User: A strand tyrosine flanked by two acidic residues marks my site on the DUF503 domain-containing protein from Poribacteria bacterium. How does this nanobody meet it?

Target: MVVGICTLYLVLPSGSSLKEKRQVVNSIRDRIKSRYNVSIAEVDNHNSIRQITIGIACVSNSLGHARKIMSNIIEFVGQNYIYETFDYEVEII

Starting nanobody: QVQLQESGGGLVQAGGSLRLSCAASGSIVSSYNTTWYRQAPGKQREWVATMLKDGSLNYASSVEGRFTLSRDNAKNTVYLQMNSLKPEDTAVYYCNLSRGGVGYWGQGTQVTVSS

The predicted pose of the binder on its target:
Amino acid sequence: MVVGICTLYLVLPSGSSLKEKRQVVNSIRDRIKSRYNVSIAEVDNHNSIRQITIGIACVSNSLGHARKIMSNIIEFVGQNYIYETFDYEVEII
Amino acid sequence: QVQLQESGGGLVQAGGSLRLSCAASGSIVSSYNTTWYRQAPGKQREWVATMLKDGSLNYASSVEGRFTLSRDNAKNTVYLQMNSLKPEDTAVYYCNLSRGGVGYWGQGTQVTVSS
Repeated sequence: MVVGICTLYLVLPSGSSLKEKRQVVNSIRDRIKSRYNVSIAEVDNHNSIRQITIGIACVSNSLGHARKIMSNIIEFVGQNYIYETFDYEVEII
Repeated sequence: QVQLQESGGGLVQAGGSLRLSCAASGSIVSSYNTTWYRQAPGKQREWVATMLKDGSLNYASSVEGRFTLSRDNAKNTVYLQMNSLKPEDTAVYYCNLSRGGVGYWGQGTQVTVSS
């Protein structure tokens, strides 16, 4: 049994509002949850207007499957949102 | 502190190749994630590819199979090898070294692909 863990870090463009941040966070969470069998939540920077920190976890019996899920999520977010920066960390336990 | 210099851009015919370099000073590139972005005039900045500090790679679907990241720790440099270039790859390419979503930017290098 392996656990895949991904942390996504986004910084929204300057001039973004808290309402716009909330819309982005909700969109990421809802679209990822509908496509992948993962747990997902905003895990830090809740009071920041521009910084988004999202945690994602999955359970699998395969290191390759867990990594593929995380890669798919990372590529989906990287290509489908507007940001100043996009970064992430992946760990498989 | 950390200073980044992109290089290797230029004018190339469609189907050609270029290798971009992101050389860092003031810190070690392997301690950061390295991300390439590109921006064409009048368009939003586009994520191209990321190398995590552990060496794991992710690419945008528009460049996967054509672009390859690599790292030379001795030269403190990350490379973006761009093959099979298309006119739509024309943009200023930016290197970003980051950790936890906070990082450093280079000044950019122009890539122009003519048909």

Reply: That is target Tyr88, numbering each chain sequentially rather than by an antibody scheme. The binder's CDR2 rests against it, CDR1 and CDR3 hydrogen-bond to neighbouring target Asp87, and framework Trp47 lies against a target helix. All structures and outcomes here are predictions, with no measurements behind them. Each round edits the best design so far, the reference.

User: Does G100D cost us any binding?

Reply: Gly100, in the binder's CDR3, only grazes target Tyr9, Asp87 and Glu89. Yes, the predicted loss is large. No reliable pose emerges, but aspartate's short side chain may hold its charge too near those two acids.

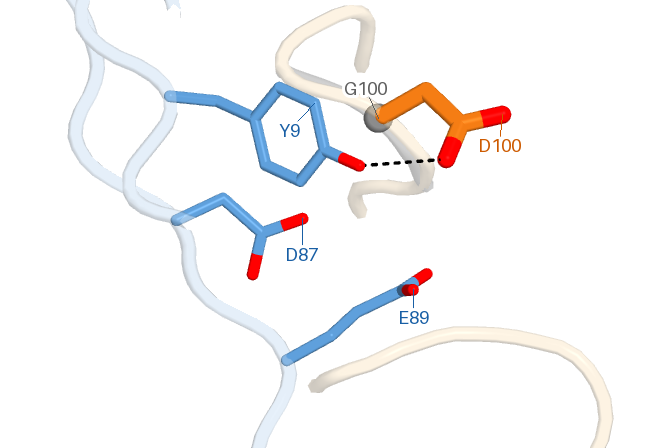
G100D, with the old residue gray, the new one orange, and target Tyr9, Asp87 and Glu89 blue. Each close-up shows one of several predicted models, with close polar atoms joined by dashes; the text follows the consensus of the predictions, so the two can differ.

User: Would I regret ordering S98N?

Reply: Binder Ser98, also in CDR3, hydrogen-bonds to target Asp87. Probably, since predicted binding gets much worse. The new contacts are uncertain; asparagine may be too long to reproduce the hydroxyl's bond.

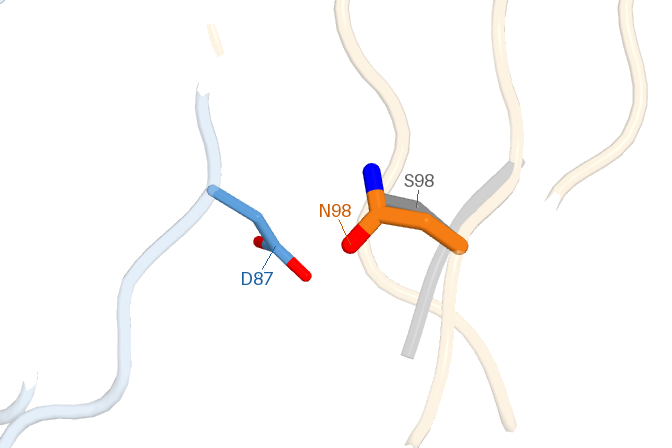
S98N overlaid on the reference pose, beside target Asp87.

User: Briefly, what is the expected effect of N33S?

Reply: Asn33, in the binder's CDR1, hydrogen-bonds to target Asp87 and the Tyr88 backbone. The edit is expected to diminish binding. The variant cannot be placed reliably, but serine is plausibly too short to bridge both partners.

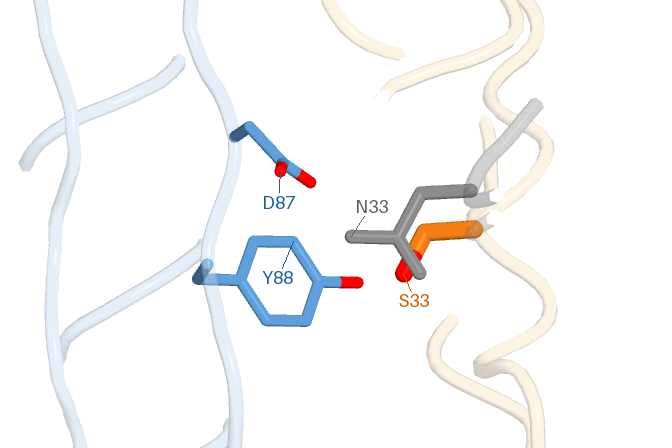
N33S with target Asp87 and Tyr88.

User: Is it fair to say S56R outperforms the reference?

Reply: Ser56, in the binder's CDR2, just brushes target Arg67. No, the variant is predicted to fall far behind. Its pose is unresolved, though repulsion between the two arginines is a reasonable guess.

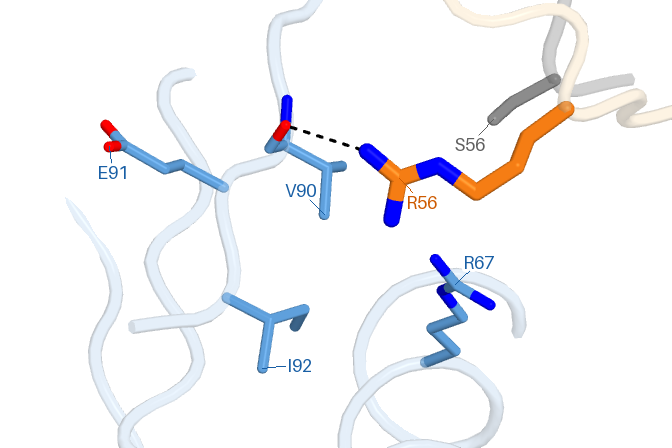
S56R near target Arg67, Val90, Glu91 and Ile92.

User: Predict the consequence of L52W for target engagement.

Reply: Binder Leu52, in CDR2, rests against target Tyr88. Engagement is predicted to be much weaker. With no dependable structure, I can only infer that tryptophan crowds a space that accommodates leucine.

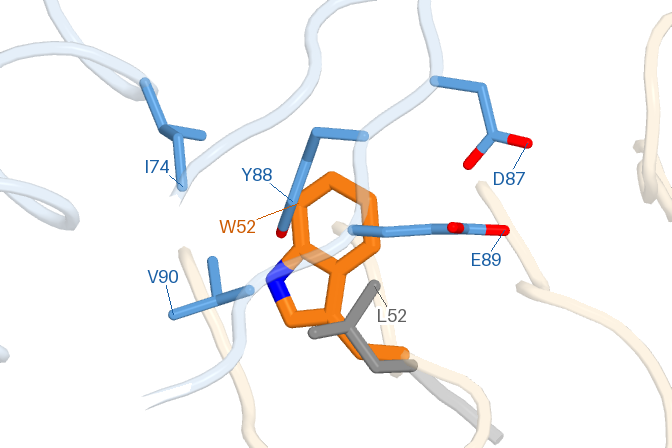
L52W overlaid on the reference pose, among target Ile74, Tyr88 and Val90.

User: Is N58Y predicted to strengthen or weaken binding?

Reply: Asn58, in the binder's CDR2, hydrogen-bonds to target Ser71, Glu75 and Tyr88 and touches Ile74. The edit is predicted to weaken binding. No clear pose results; in this reference, the ring may not repay the loss of those polar bonds.

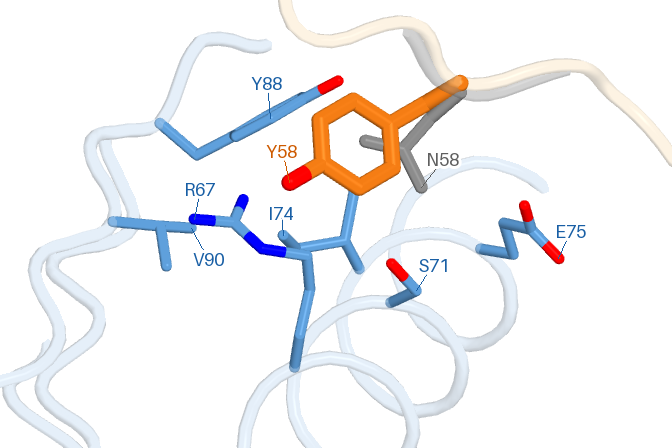
N58Y overlaid on the reference pose, with target Arg67, Ser71, Glu75 and Tyr88.

User: Is there a binding cost to L52K?

Reply: Binder Leu52 offers target Tyr88 a nonpolar surface. Yes, a heavy cost is predicted. Lysine's placement is unknown, but partly burying its charge against that ring would likely be unfavorable.

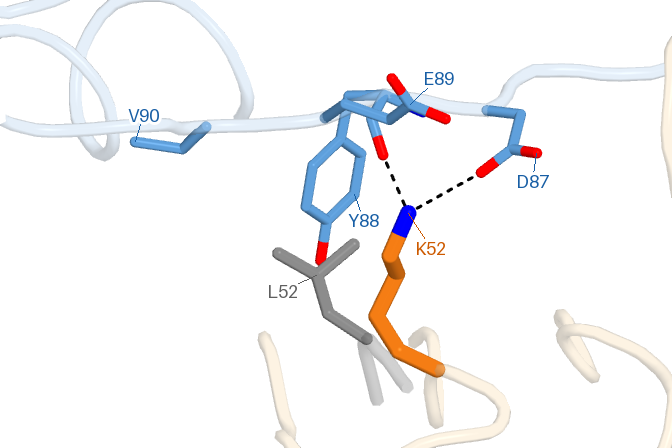
L52K beside target Asp87, Tyr88, Glu89 and Val90.

User: Is N58H an order I'd regret?

Reply: Binder Asn58 links the target helix, at Ser71 and Glu75, to Tyr88. Probably, as modelled binding drops sharply. There is no trustworthy pose; histidine can form hydrogen bonds, but its ring may present them at unsuitable angles.

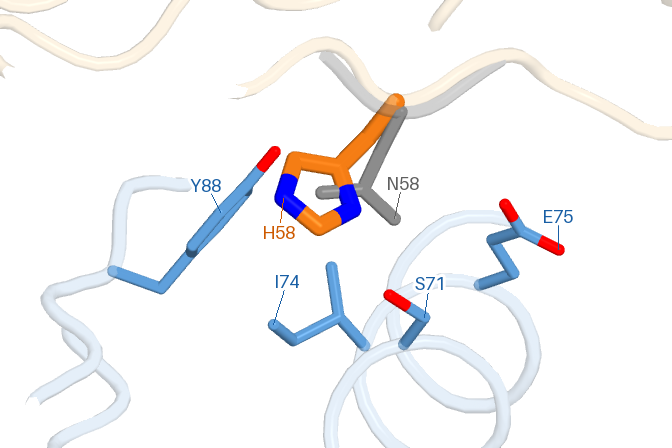
N58H overlaid on the reference pose, with target Ser71, Ile74, Glu75 and Tyr88.

User: For my report, what should I expect from L52Y?

Reply: This replaces the binder leucine lying against target Tyr88. Expect greatly diminished binding. The geometry is unsettled, but alongside tryptophan and lysine, this suggests the position prefers a compact, uncharged side chain.

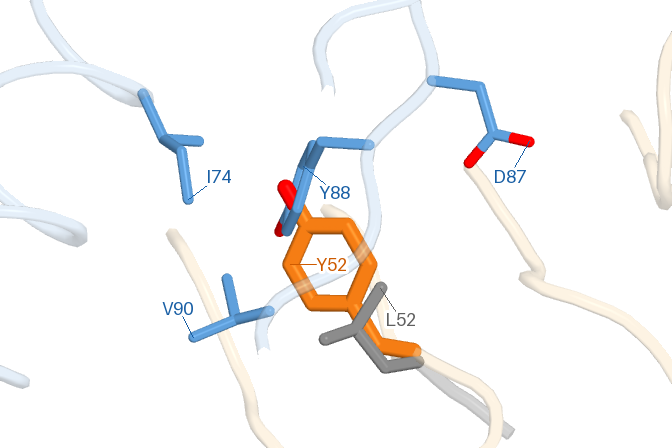
L52Y overlaid on the reference pose, near target Ile74, Tyr88 and Val90.

User: Does N58I outperform the reference?

Reply: It removes the binder amide that bonds to target Ser71, Glu75 and Tyr88. No, it is predicted to underperform. Ile58 touches target Ser71 and Ile74 without hydrogen bonds. Binder Thr35 and Thr50 gain bonds to target Tyr88, and binder Asp54 forms a salt bridge with target Arg67, but framework packing against target Tyr83 and Phe86 is lost. The losses apparently outweigh the gains.

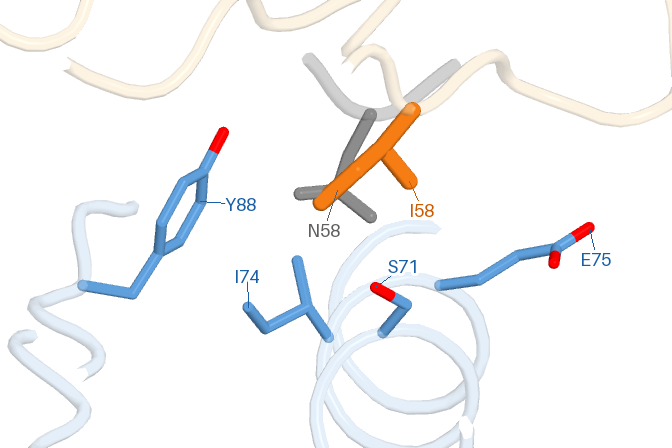
N58I with target Ser71, Ile74, Glu75 and Tyr88.

User: Predict what T50E does to engagement.

Reply: Thr50, in the binder's CDR2, sits against target Tyr88. Far weaker engagement is predicted. No credible pose emerges; a longer, charged side chain may find neither room nor water beside the ring.

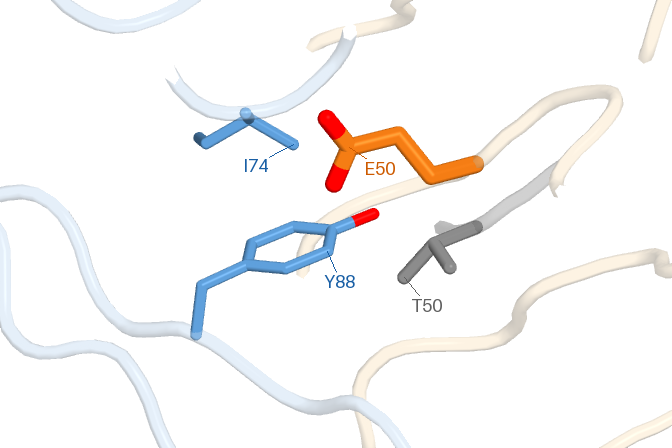
T50E beside target Tyr88.

User: Should G100E strengthen or weaken binding?

Reply: Binder Gly100 scarcely reaches target Tyr9, Asp87 and Glu89. The edit is predicted to strengthen binding, so this variant replaces the starting design as the reference. Glu100 lies against target Tyr9. Its extra methylene, compared with aspartate, may allow that contact while keeping the charge farther from target Asp87.

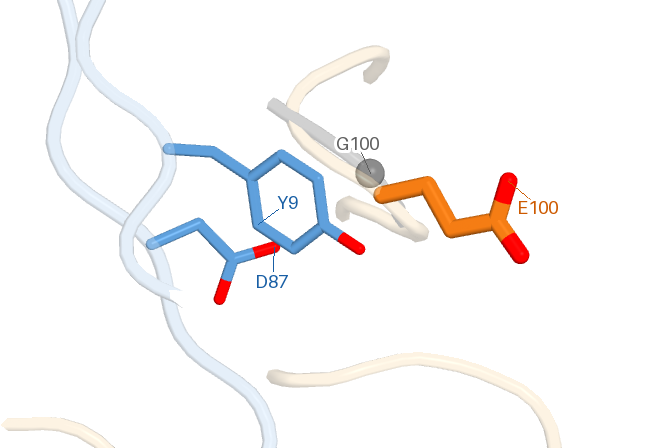
G100E with target Tyr9 and Asp87.

User: Does adding G101K cost us anything?

Reply: Gly101, in the binder's CDR3, skims target Tyr9, Val11, Thr85 and Asp87. Yes, predicted binding falls steeply. The pose is uncertain; despite the nearby acid, the largely nonpolar surface of target Tyr9 and Val11 may suit lysine poorly.

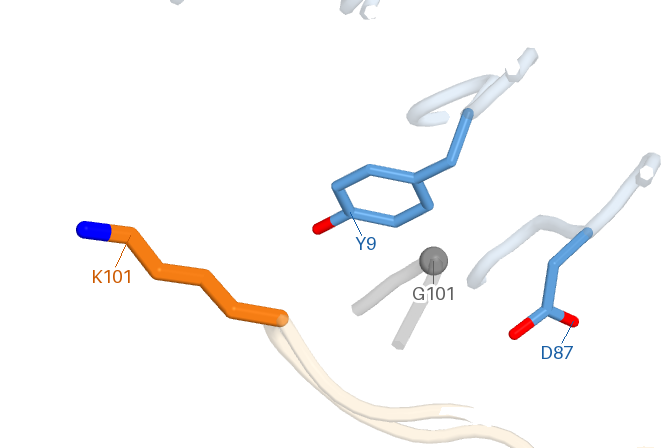
G101K overlaid on the reference pose, near target Tyr9 and Asp87.

User: Would I regret L52K on this reference?

Reply: Binder Leu52 now touches target Val90 as well as Tyr88. Probably, because computed binding is again much worse. No reliable pose appears, and the likely problem remains a charge in a hydrophobic contact.

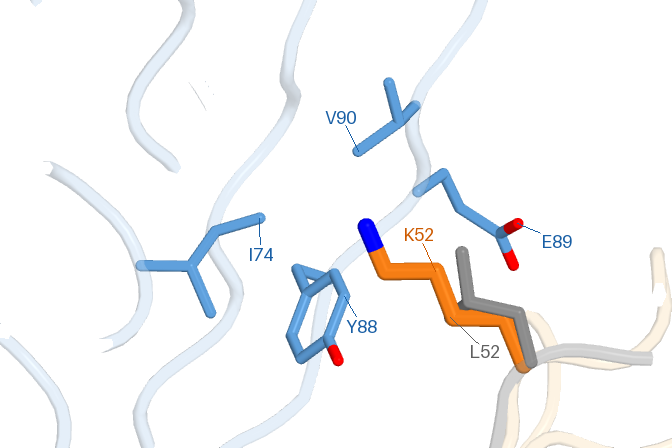
L52K overlaid on the reference pose, with target Ile74, Tyr88, Glu89 and Val90.

User: In short, what is the expected effect of G101F?

Reply: Binder Gly101 has no side chain to offer nearby target Tyr9 and Val11. The edit is expected to enhance binding, and it joins G100E in the reference. Phe101 contacts target Tyr9, Leu10, Val11, Asn45, Gln51 and Ile52, plausibly covering a patch that glycine leaves bare. Other contacts shift too: binder Trp47 gains target Ile74 as binder Asn58 loses it, and binder Tyr37 gives up its bond to the target Phe86 backbone.

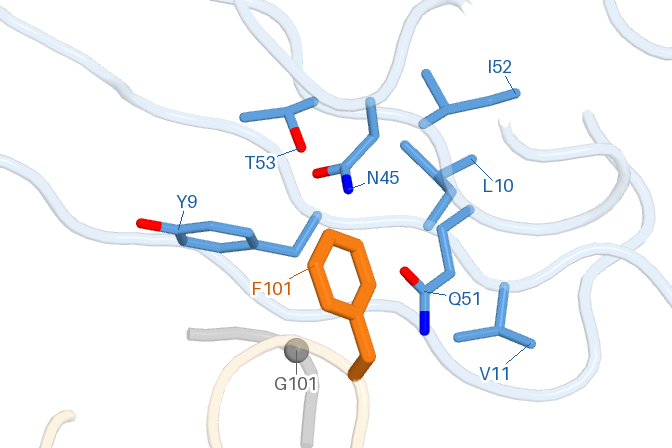
G101F among target Tyr9, Leu10, Val11, Asn45, Gln51 and Ile52.

User: Can I say E100D outperforms that reference?

Reply: Binder Glu100 leans on target Tyr9, bonds through its backbone to Asp87 and sits near Glu89. No, the variant is predicted to underperform. Asp100 keeps those contacts, but its charge is now close to target Asp87 as well as Glu89, which suggests added repulsion.

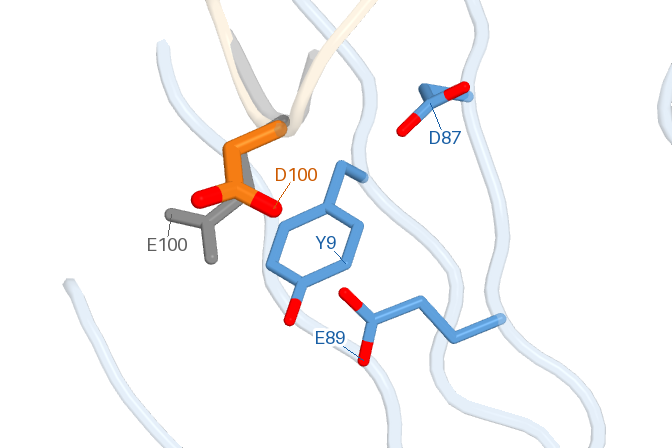
E100D with target Tyr9, Asp87 and Glu89.

User: Predict how F101Q affects engagement.

Reply: Binder Phe101 covers the target patch around Tyr9, Val11 and Gln51. Much weaker engagement is predicted. Glutamine's contacts cannot be assigned, but a flexible polar amide is presumably a poor substitute for a broad hydrophobic ring.

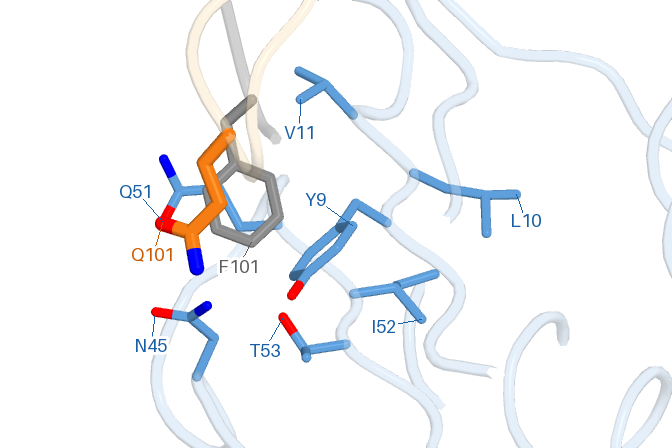
F101Q among target Tyr9, Val11, Asn45 and Gln51.

User: On the current reference, does N58Y strengthen or weaken binding?

Reply: Binder Asn58 now only bonds to target Ser71 and touches Tyr88. The edit is predicted to strengthen binding greatly, and it is carried forward. Tyr58 lies against target Arg67 and Ser71, binder Thr35 and Trp47 gain hydrogen bonds to target Tyr88, and binder Leu52 picks up contact with target Val90. This reverses the result on the starting design, perhaps because, after the CDR3 edits, asparagine has fewer bonds to lose.

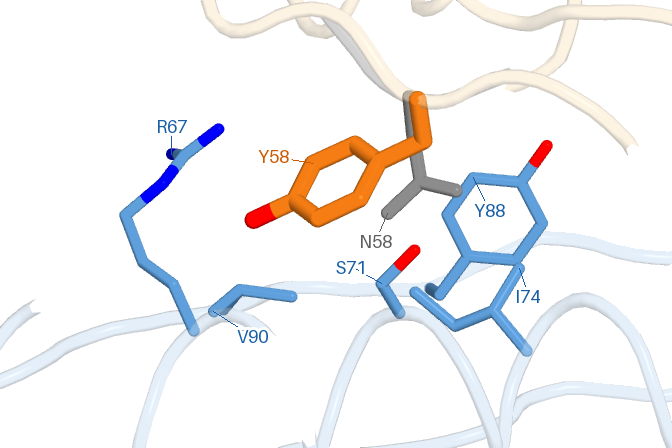
N58Y with target Arg67, Ser71, Ile74, Tyr88 and Val90.

User: Does T50I cost any binding?

Reply: Binder Thr50 now both touches target Tyr88 and hydrogen-bonds to it. Yes, predicted binding declines, so the reference stands. Ile50 keeps the packing but cannot make the bond, and binder Thr35 and Trp47 lose theirs to target Tyr88 too. Threonine's hydroxyl seems to support a small polar network.

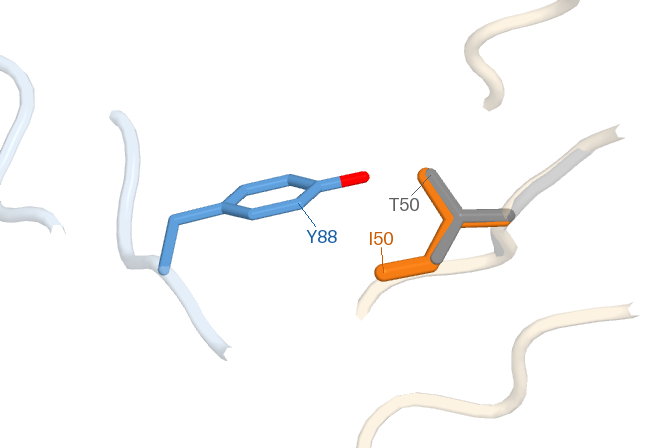
T50I beside target Tyr88.

User: Which design is best across these rounds?

Reply: N58Y/G100E/G101F, which is predicted to bind far better than the start and has a confidently modelled interface.

Final nanobody: QVQLQESGGGLVQAGGSLRLSCAASGSIVSSYNTTWYRQAPGKQREWVATMLKDGSLYYASSVEGRFTLSRDNAKNTVYLQMNSLKPEDTAVYYCNLSREFVGYWGQGTQVTVSS

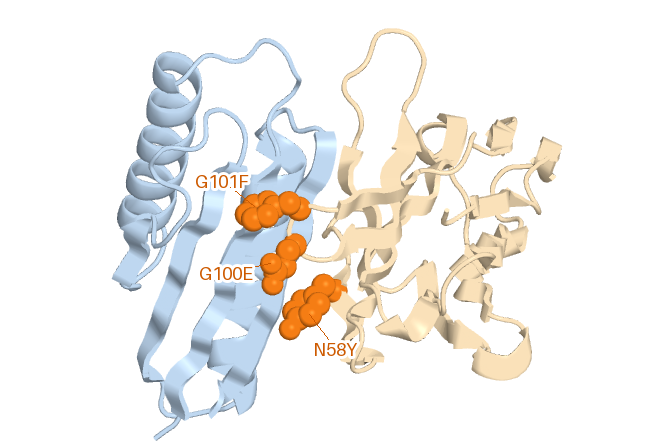
The final complex, with the target pale blue, the binder pale orange and the N58Y/G100E/G101F side chains as orange spheres.

User: What does this target want from a binder?

Reply: The predictions favor surrounding target Tyr88 with both polar and nonpolar partners: hydrogen bonds from binder Thr35, Trp47 and Thr50, and compact hydrophobic packing from Leu52. For target Asp87, they favor the small, neutral hydrogen bonders Asn33 and Ser98. The binder's framework takes part too, with Tyr37, Arg45 and Trp105 meeting target Tyr83 and Glu84, and Trp47 and Ser61 meeting the helix.

In CDR3, they favor glutamate over aspartate at 100, against target Tyr9, and a hydrophobic ring at 101, over target Tyr9 and Val11. Tyrosine at binder position 58 suits the target helix at Arg67 and Ser71, though that gain appears only in the design carrying both CDR3 edits, so a rejected edit can merit another look once contacts shift.

On the binder, the predictions disfavor aromatic bulk or lysine at 52, arginine at 56, lysine or glutamine at 101, removing the hydroxyl at 50, and exchanging serine and asparagine at 33 or 98.